Researcher: The target is the phosphomevalonate dehydratase small subunit-like domain-containing protein from Nitrososphaerota.

Its sequence is: MIINNCKKIVGGSGEGPALVTAQPINFLSMVDAKTGKITDPMHELYKKSLKGVVLVFPYAIGSSVGAYSIYSTREYGVAPSAVVCYKTDITTASGCAIADIPVVDLPKGAPPIKQGSIAKVEADAGRITVKV

The starting minibinder is: GLKAQKAKVKKQMEVVKKHLQKLFRELKKLFIMLEAAKGPGNKKEIMAQKKKVQAKAAGYMKQMQALLEEHAAIEEAEEKVAAANNN

Predicted structure:
Amino acid sequence: MIINNCKKIVGGSGEGPALVTAQPINFLSMVDAKTGKITDPMHELYKKSLKGVVLVFPYAIGSSVGAYSIYSTREYGVAPSAVVCYKTDITTASGCAIADIPVVDLPKGAPPIKQGSIAKVEADAGRITVKV
Amino acid sequence: GLKAQKAKVKKQMEVVKKHLQKLFRELKKLFIMLEAAKGPGNKKEIMAQKKKVQAKAAGYMKQMQALLEEHAAIEEAEEKVAAANNN
């Protein structure tokens, strides 16, 4: 499956298993930057790690200091390979730009990305390729 | 032109990125110092410095957001020019 016309937010490319949620993420309070794991038991991705995934989520919530948490995942070697948002927020945009994590926004009416599918994000081409 | 504007914005983004990286490394040190701190007075001083660094970082993050939006607008303008030339 190929999704075209993604909006480039942060350039570059990344590939990995899709980790998909419709729930917002508070990167400061819900993510352990040392392991990349979601630590909030009320979040549907609880205990899942961001390490090497293509993270698909709507937007970040909480303090803009969450950008530091995103950057810290790069420093600890557990950052996502790429990020796909419904509509990228300032925390995600800034944190990923600093952490060199590619980011795109999905086009309107994009087909759903299947959980666990291998996805490749080519942000400069505005393209996501999904295998499996 | 649009290419020169885009190059200027990308250069500004790199400058802001470098400032944010330095501030985030400083935040990491302050979080470590706070975990190791003994007594409320020492923690208060570390917390005050952390708040100052966070405020500076928030300012640069707003600049990064604006630059990302400006870059996207320039790319959209480039696409419109390319589409017009294909008539």
């Amino acid at each position: 499956m190929i999704i075209n016309n993604c909006k480039k937010i942060v350039g570059g490319s990344g590939e990995g298993p899709a980790l998909v949620t419709a729930q917002p993420i508070n990167f400061l309070s819900m993510v352990d930057a040392k392991t990349g794991k979601i630590t909030d038991p009320m979040h549907e991705l609880y205990k899942k790690s961001l390490k090497g995934v293509v993270l698909v989520f709507p937007y970040a919530i909480g303090s803009s200091v969450g950008a530091y948490s995103i950057y810290s995942t790069r420093e600890y070697g557990v950052a996502p390979s790429a990020v796909v948002c419904y509509k990228t927020d300032i925390t995600t945009a800034s944190g990923c730009a600093i952490a060199d994590i590619p980011v795109v926004d999905l086009p309107k009416g994009a087909p759903p990305i299947k959980q666990g599918s291998i996805a490749k994000v080519e942000a400069d081409a505005g393209r996501i390729t999904v295998k499996v | 032109g649009l290419k020169a504007q885009k190059a200027k914005v990308k250069k500004q983004m790199e400058v802001v990125k470098k400032h944010l990286q330095k501030l985030f490394r400083e935040l990491k040190k302050l979080f470590i110092m706070l975990e190791a701190a003994k007594g409320p007075g020492n923690k208060k001083e570390i917390m005050a410095q952390k708040k100052k660094v966070q405020a500076k970082a928030a300012g640069y993050m707003k600049q990064m957001q604006a630059l990302l939006e400006e870059h996207a607008a320039i790319e959209e303008a480039e696409e419109k020019v390319a589409a017009a030339n294909n008539n």

Modeller: All structures and binding effects discussed here are predictions, not measurements.

Researcher: I'm considering ordering the binder variant K17F/F24V. Does it bind better or worse than the starting design, our reference?

Modeller: Far worse; predicted binding drops sharply. In helix 1, K17 forms a salt bridge with target D100, and F24 nestles against target A67, Y68, Y71 and I98. The variant cannot be placed reliably, so lost charge, lost bulk or both could be responsible.

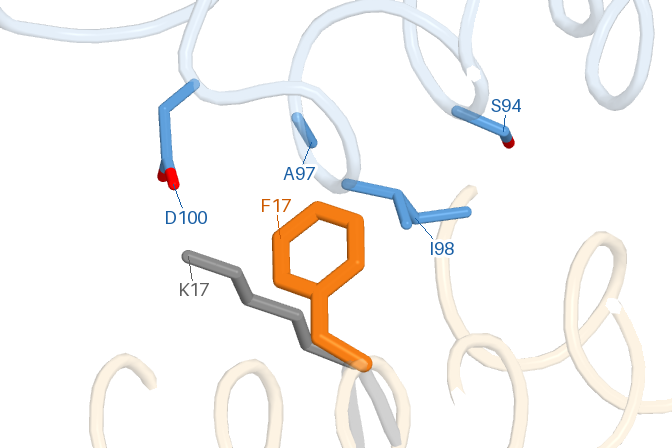
K17F overlaid on the reference pose, with the old side chain gray, the new one orange, and target residues including I98 and D100 blue. Here and below, any dashes link polar atoms that lie close in one sampled model; the description keeps to bonds found in a majority of the models.

Researcher: Your verdict on L20F/K28W: tighter, looser or the same?

Modeller: Much looser, as modelled. In the reference, L20 touches target I98 and K28 touches target Y68. The larger rings may crowd the interface, but no dependable pose emerges to show this.

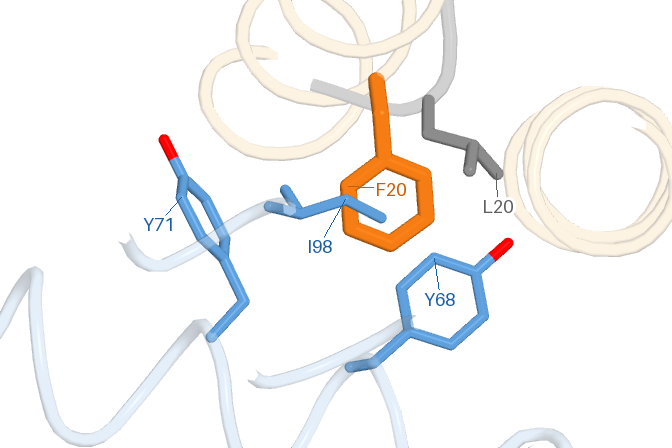
L20F with target Y68, Y71 and I98.

Researcher: What does F31W/M61N do to binding?

Modeller: Predicted binding weakens. W31 loses the contact F31 has with target Y68. In helix 2, N61 hydrogen-bonds to target S64 and S94 but gives up methionine's packing against them and A67. Lost packing at either position could explain the drop.

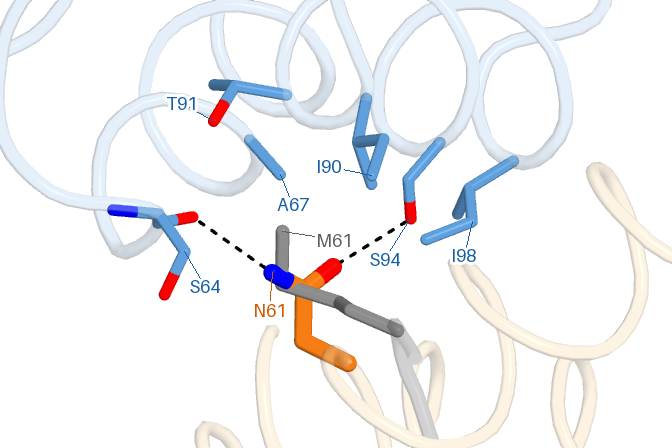
M61N with target residues including S64, A67 and S94.

Researcher: What is expected of Q65I?

Modeller: Decline. Q65 rests against target I90, while isoleucine reaches both I90 and A93. The added hydrophobic contact looks helpful, so the contacts leave this result unexplained.

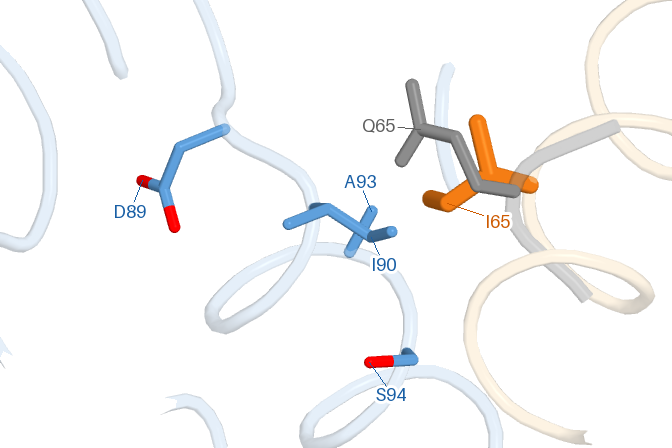
Q65I with target D89, I90, A93 and S94.

Researcher: Would F31D/E75Q bind better or worse than the reference?

Modeller: Better; predicted binding improves, and this becomes the reference. D31 replaces ring packing with a hydrogen bond to target Y68. Binder Q75 exchanges a salt bridge to target K8 for a hydrogen bond to its backbone and contact with neighbouring K7. This step cannot separate the two mutations.

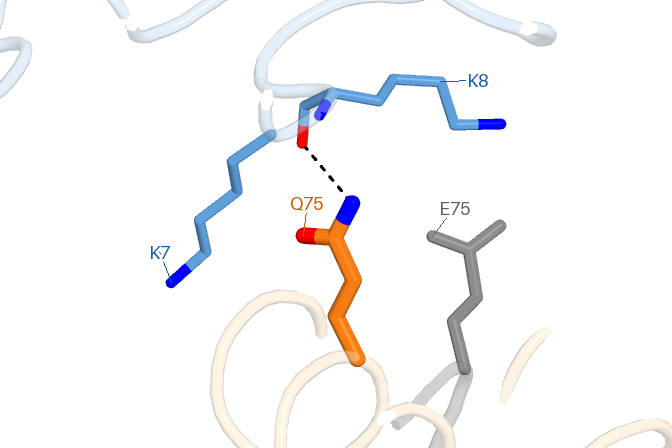
Binder E75Q with target K7 and K8.

Researcher: Is Q65S/E76K tighter, looser or the same?

Modeller: Looser, by prediction. S65 still touches target I90, while K76 lacks glutamate's glancing contact with target K7. Binder L68 also loses target I90, and Q75 loses its hydrogen bond. A positive charge near the target's lysines may be unwelcome, though either mutation could be responsible.

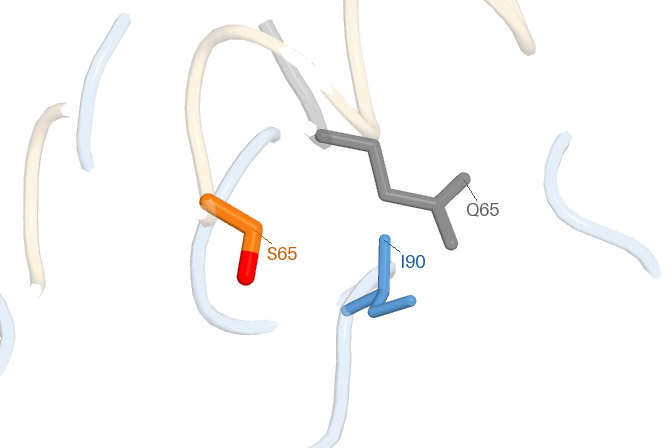
Q65S with target I90.

Researcher: What consequence does Q21Y/E35A have?

Modeller: Computed binding becomes much weaker. Y21 keeps glutamine's contacts with target Y71 and the I98 backbone, and adds a hydrogen bond to target D100. A35 gives up a faint contact with target K34. Elsewhere, binder K28 and L68 lose target Y76 and I90, respectively, so local gains may come at a cost to the overall fit.

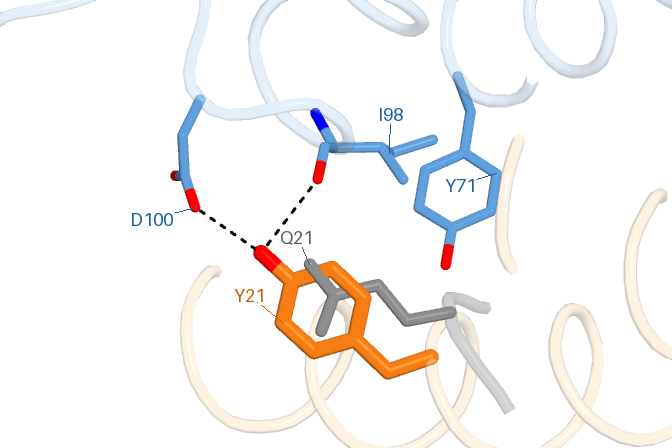
Q21Y with target Y71, I98 and D100.

Researcher: A verdict on the prediction on binder E76Y?

Modeller: Decline. E76 only grazes target K7, and tyrosine finds no lasting partner. Both replacements at this position remove a negative charge, so attraction to that lysine may matter more than the light contact suggests.

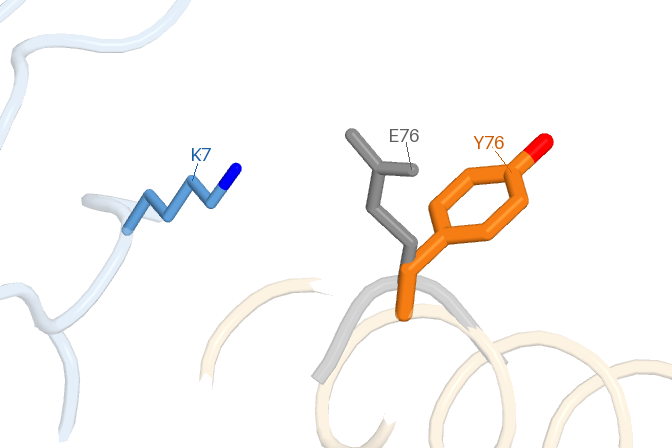
Binder E76Y with target K7.

Researcher: If I order I32E, should I expect better or worse binding?

Modeller: Better; modelled binding improves, making this the reference. I32, in helix 1, has no stable partner, whereas glutamate hydrogen-bonds to target Y76. Binder K28 also gains contact with target E75. A polar group seems to put an idle position to use.

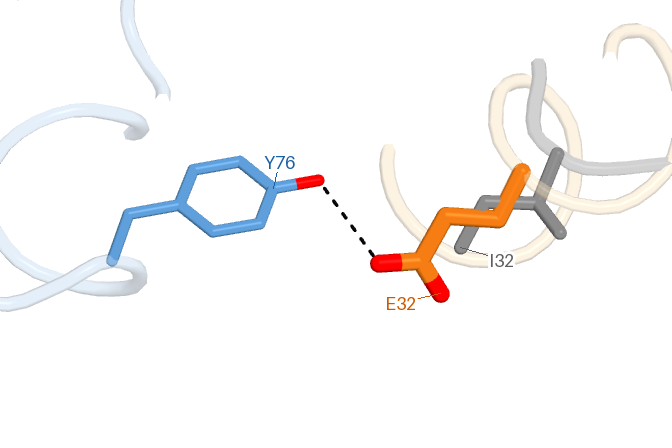
I32E with target Y76.

Researcher: And the verdict on binder Q75E?

Modeller: Much looser in the prediction. Restoring glutamate restores the salt bridge to target K8, but sacrifices the bond to its backbone and the packing against K7. Binder L68 also loses target I90. This reversal isolates position 75 and supports glutamine there, perhaps because an exposed salt bridge gains little in water.

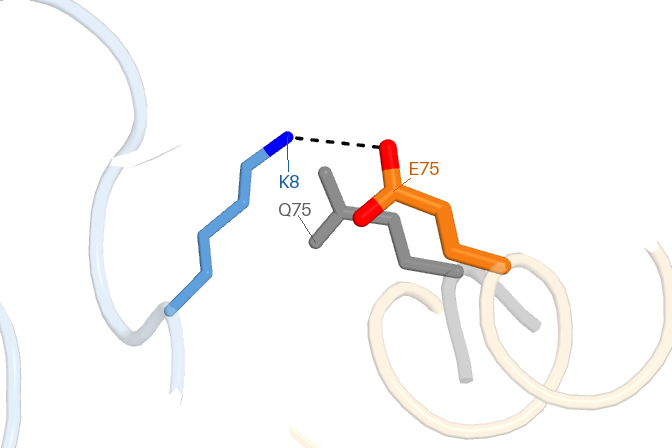
Binder Q75E with target K8, the old binder overlaid on the new pose.

Researcher: How does K28I affect binding?

Modeller: Predicted binding strengthens, and the mutation joins the reference. K28 lies against target E75 and Y76, with its backbone hydrogen-bonded to target Y68. Isoleucine keeps all that and adds packing against target Y68, Y71 and S72. Its branched, nonpolar shape appears to suit this tyrosine-rich helix.

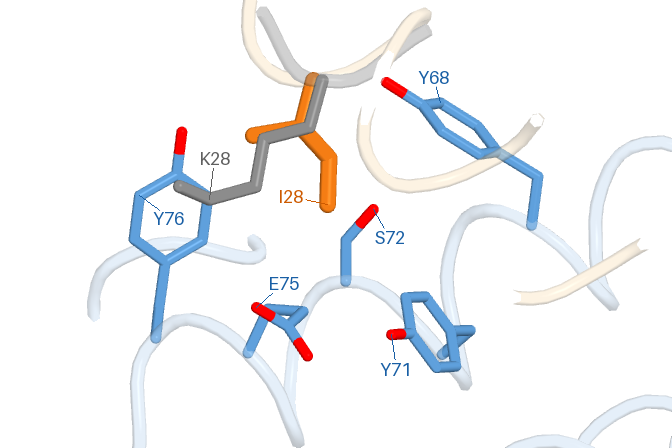
K28I with target Y68, Y71, S72, E75 and Y76.

Researcher: What effect is predicted for L27I?

Modeller: None, or close to it. Both isomers touch target Y68, although the backbone hydrogen bonds from binder positions 27 and 28 to that tyrosine disappear. Nonpolar contact may be enough here. The reference keeps L27.

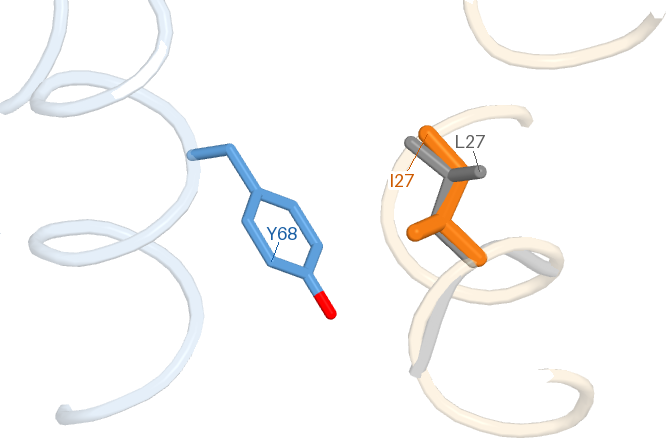
L27I with target Y68.

Researcher: Is E32L better or worse than the reference?

Modeller: Neither; predicted binding is about the same, so E32 stays. Leucine loses the hydrogen bond to target Y76 and merely brushes it and target K34. That bond therefore seems dispensable, and the contacts don't explain why leucine matches glutamate when isoleucine falls short.

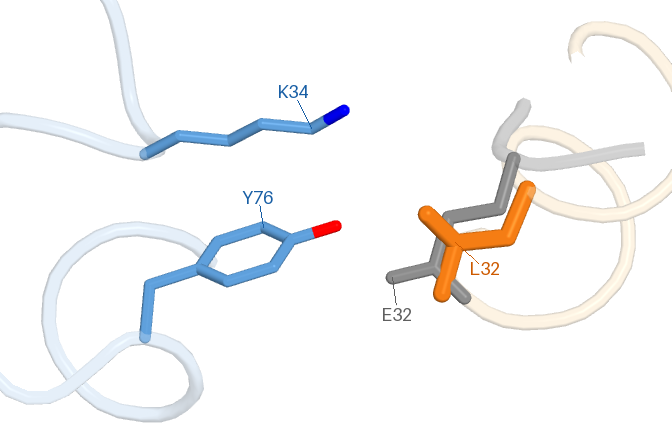
E32L with target K34 and Y76.

Researcher: Tighter, looser or the same for Q21F/E79F?

Modeller: Far looser, as computed. F21 still touches target Y71 but cannot make glutamine's hydrogen bond to the target I98 backbone. F79 loses a marginal contact with target K7. Binder R25 trades its hydrogen bond to target Y71 for a salt bridge with target E75. This step alone cannot apportion the loss.

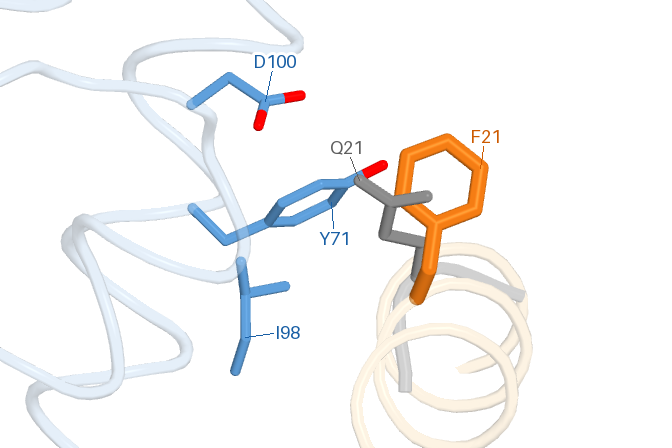
Q21F with target Y71, I98 and D100.

Researcher: What follows from R25K?

Modeller: Predicted binding is essentially unchanged, and R25 stays. Lysine preserves the packing against target Y71 and E75 without arginine's hydrogen bond to Y71. A long, positive side chain seems sufficient at this helix 1 position.

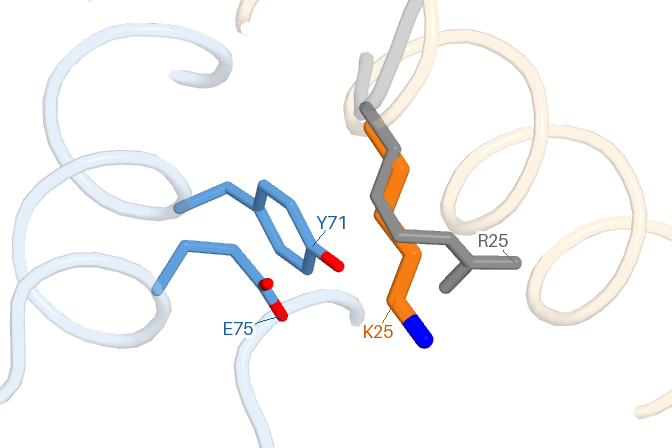
R25K with target Y71 and E75.

Researcher: Can you sum up I28H?

Modeller: A predicted decline. Histidine retains the backbone bond to target Y68 and contact with target E75 and Y76, but loses packing against target Y68, Y71 and S72. Binder Q21 and R25 also let go of Y71. Histidine's contacts resemble lysine's, suggesting that isoleucine's broader packing is what helps.

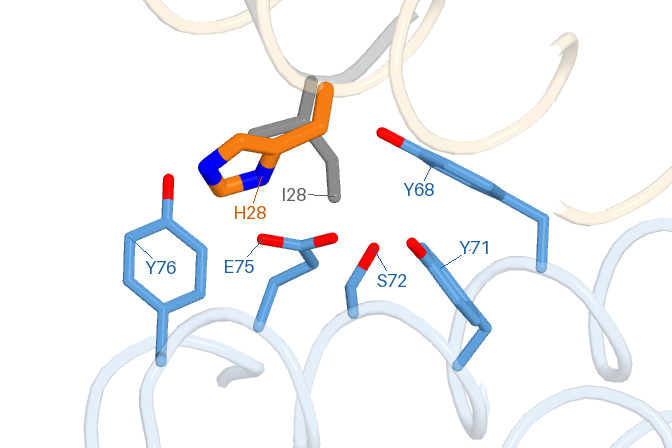
I28H with target Y68, Y71, S72, E75 and Y76.

Researcher: Would ordering F24R get me better or worse binding?

Modeller: Much worse; expected binding falls steeply. Arginine still touches target Y68 and Y71 and adds a hydrogen bond to S72, but loses target I98. Neighbouring binder R25 loses Y71. Placing a charge in this largely hydrophobic patch probably costs more than the new bond repays.

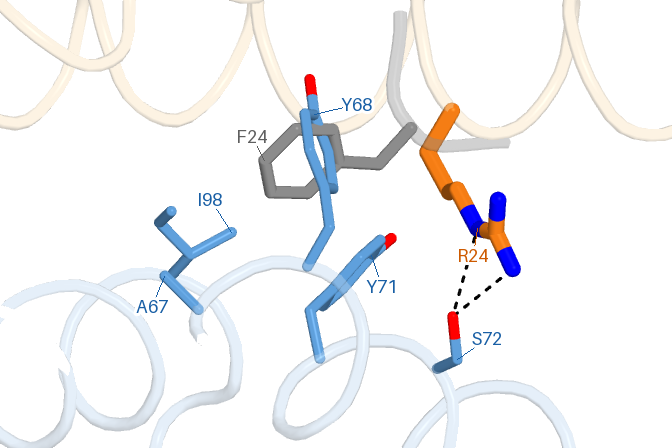
F24R with target residues including Y68, Y71, S72 and I98.

Researcher: What is the verdict on Q21F alone?

Modeller: Much looser, the prediction says. Contact with target Y71 survives, but the hydrogen bond to the target I98 backbone goes. Binder R25 loses its bond to Y71, and I28 loses target Y76. Q21F is thus damaging without E79F. Since the tyrosine variant keeps the I98 bond and also fares badly, albeit alongside E35A, ring bulk may be part of the problem.

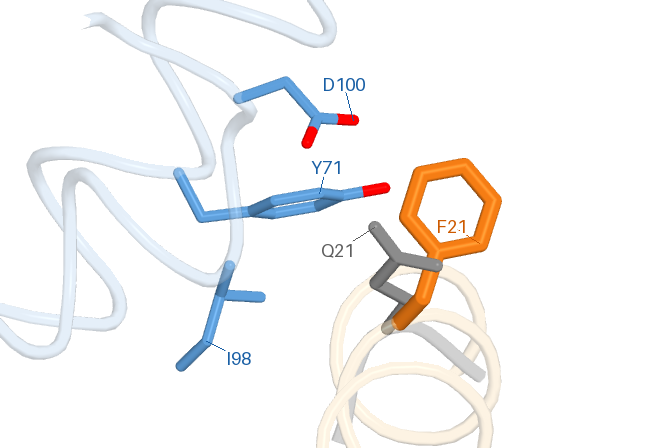
Q21F with target Y71, I98 and D100.

Researcher: Which design comes out best overall?

Modeller: The one carrying K28I/F31D/I32E/E75Q, predicted to bind far better than the start, with a confidently modelled interface.

Its sequence is: GLKAQKAKVKKQMEVVKKHLQKLFRELIKLDEMLEAAKGPGNKKEIMAQKKKVQAKAAGYMKQMQALLEEHAAIQEAEEKVAAANNN

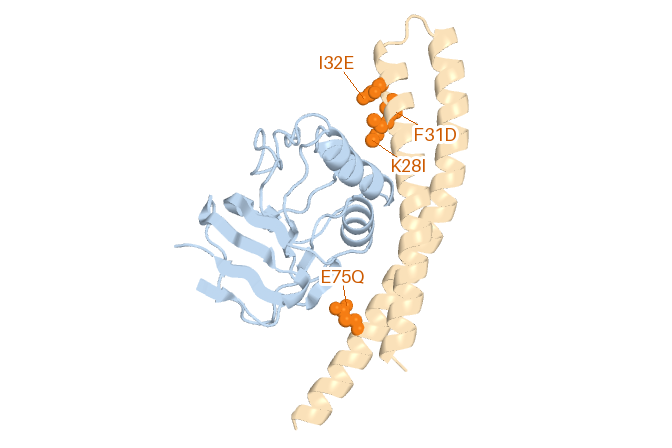
The final complex, with the target pale blue, the binder pale orange, and side chains that differ from the start as orange spheres.

Researcher: What does this target want from a binder?

Modeller: The predictions favor a nonpolar face on helix 1, with F24 and I28 flanked by L20 and L27, covering the target's Y68, Y71 and I98. Around it they favor slender, polar Q21, with K17 and E35 pairing with target D100 and K34, respectively. D31 hydrogen-bonds to target Y68, though its own contribution is never isolated. There is latitude for lysine at binder position 25, isoleucine at 27 and leucine at 32.

On helix 2, nonpolar M61 meets target A67, and L68 covers target I90, A93 and S94. The predictions prefer glutamine at binder position 65, glutamine at 75 to reach the target K8 backbone, and glutamate at 76 beside target K7.

They disfavor aromatic rings at binder positions 21 and 76, arginine at 24, lysine or histidine at 28, and glutamate at 75. An added hydrogen bond or salt bridge is no guarantee of better predicted binding, especially when neighbouring packing is lost.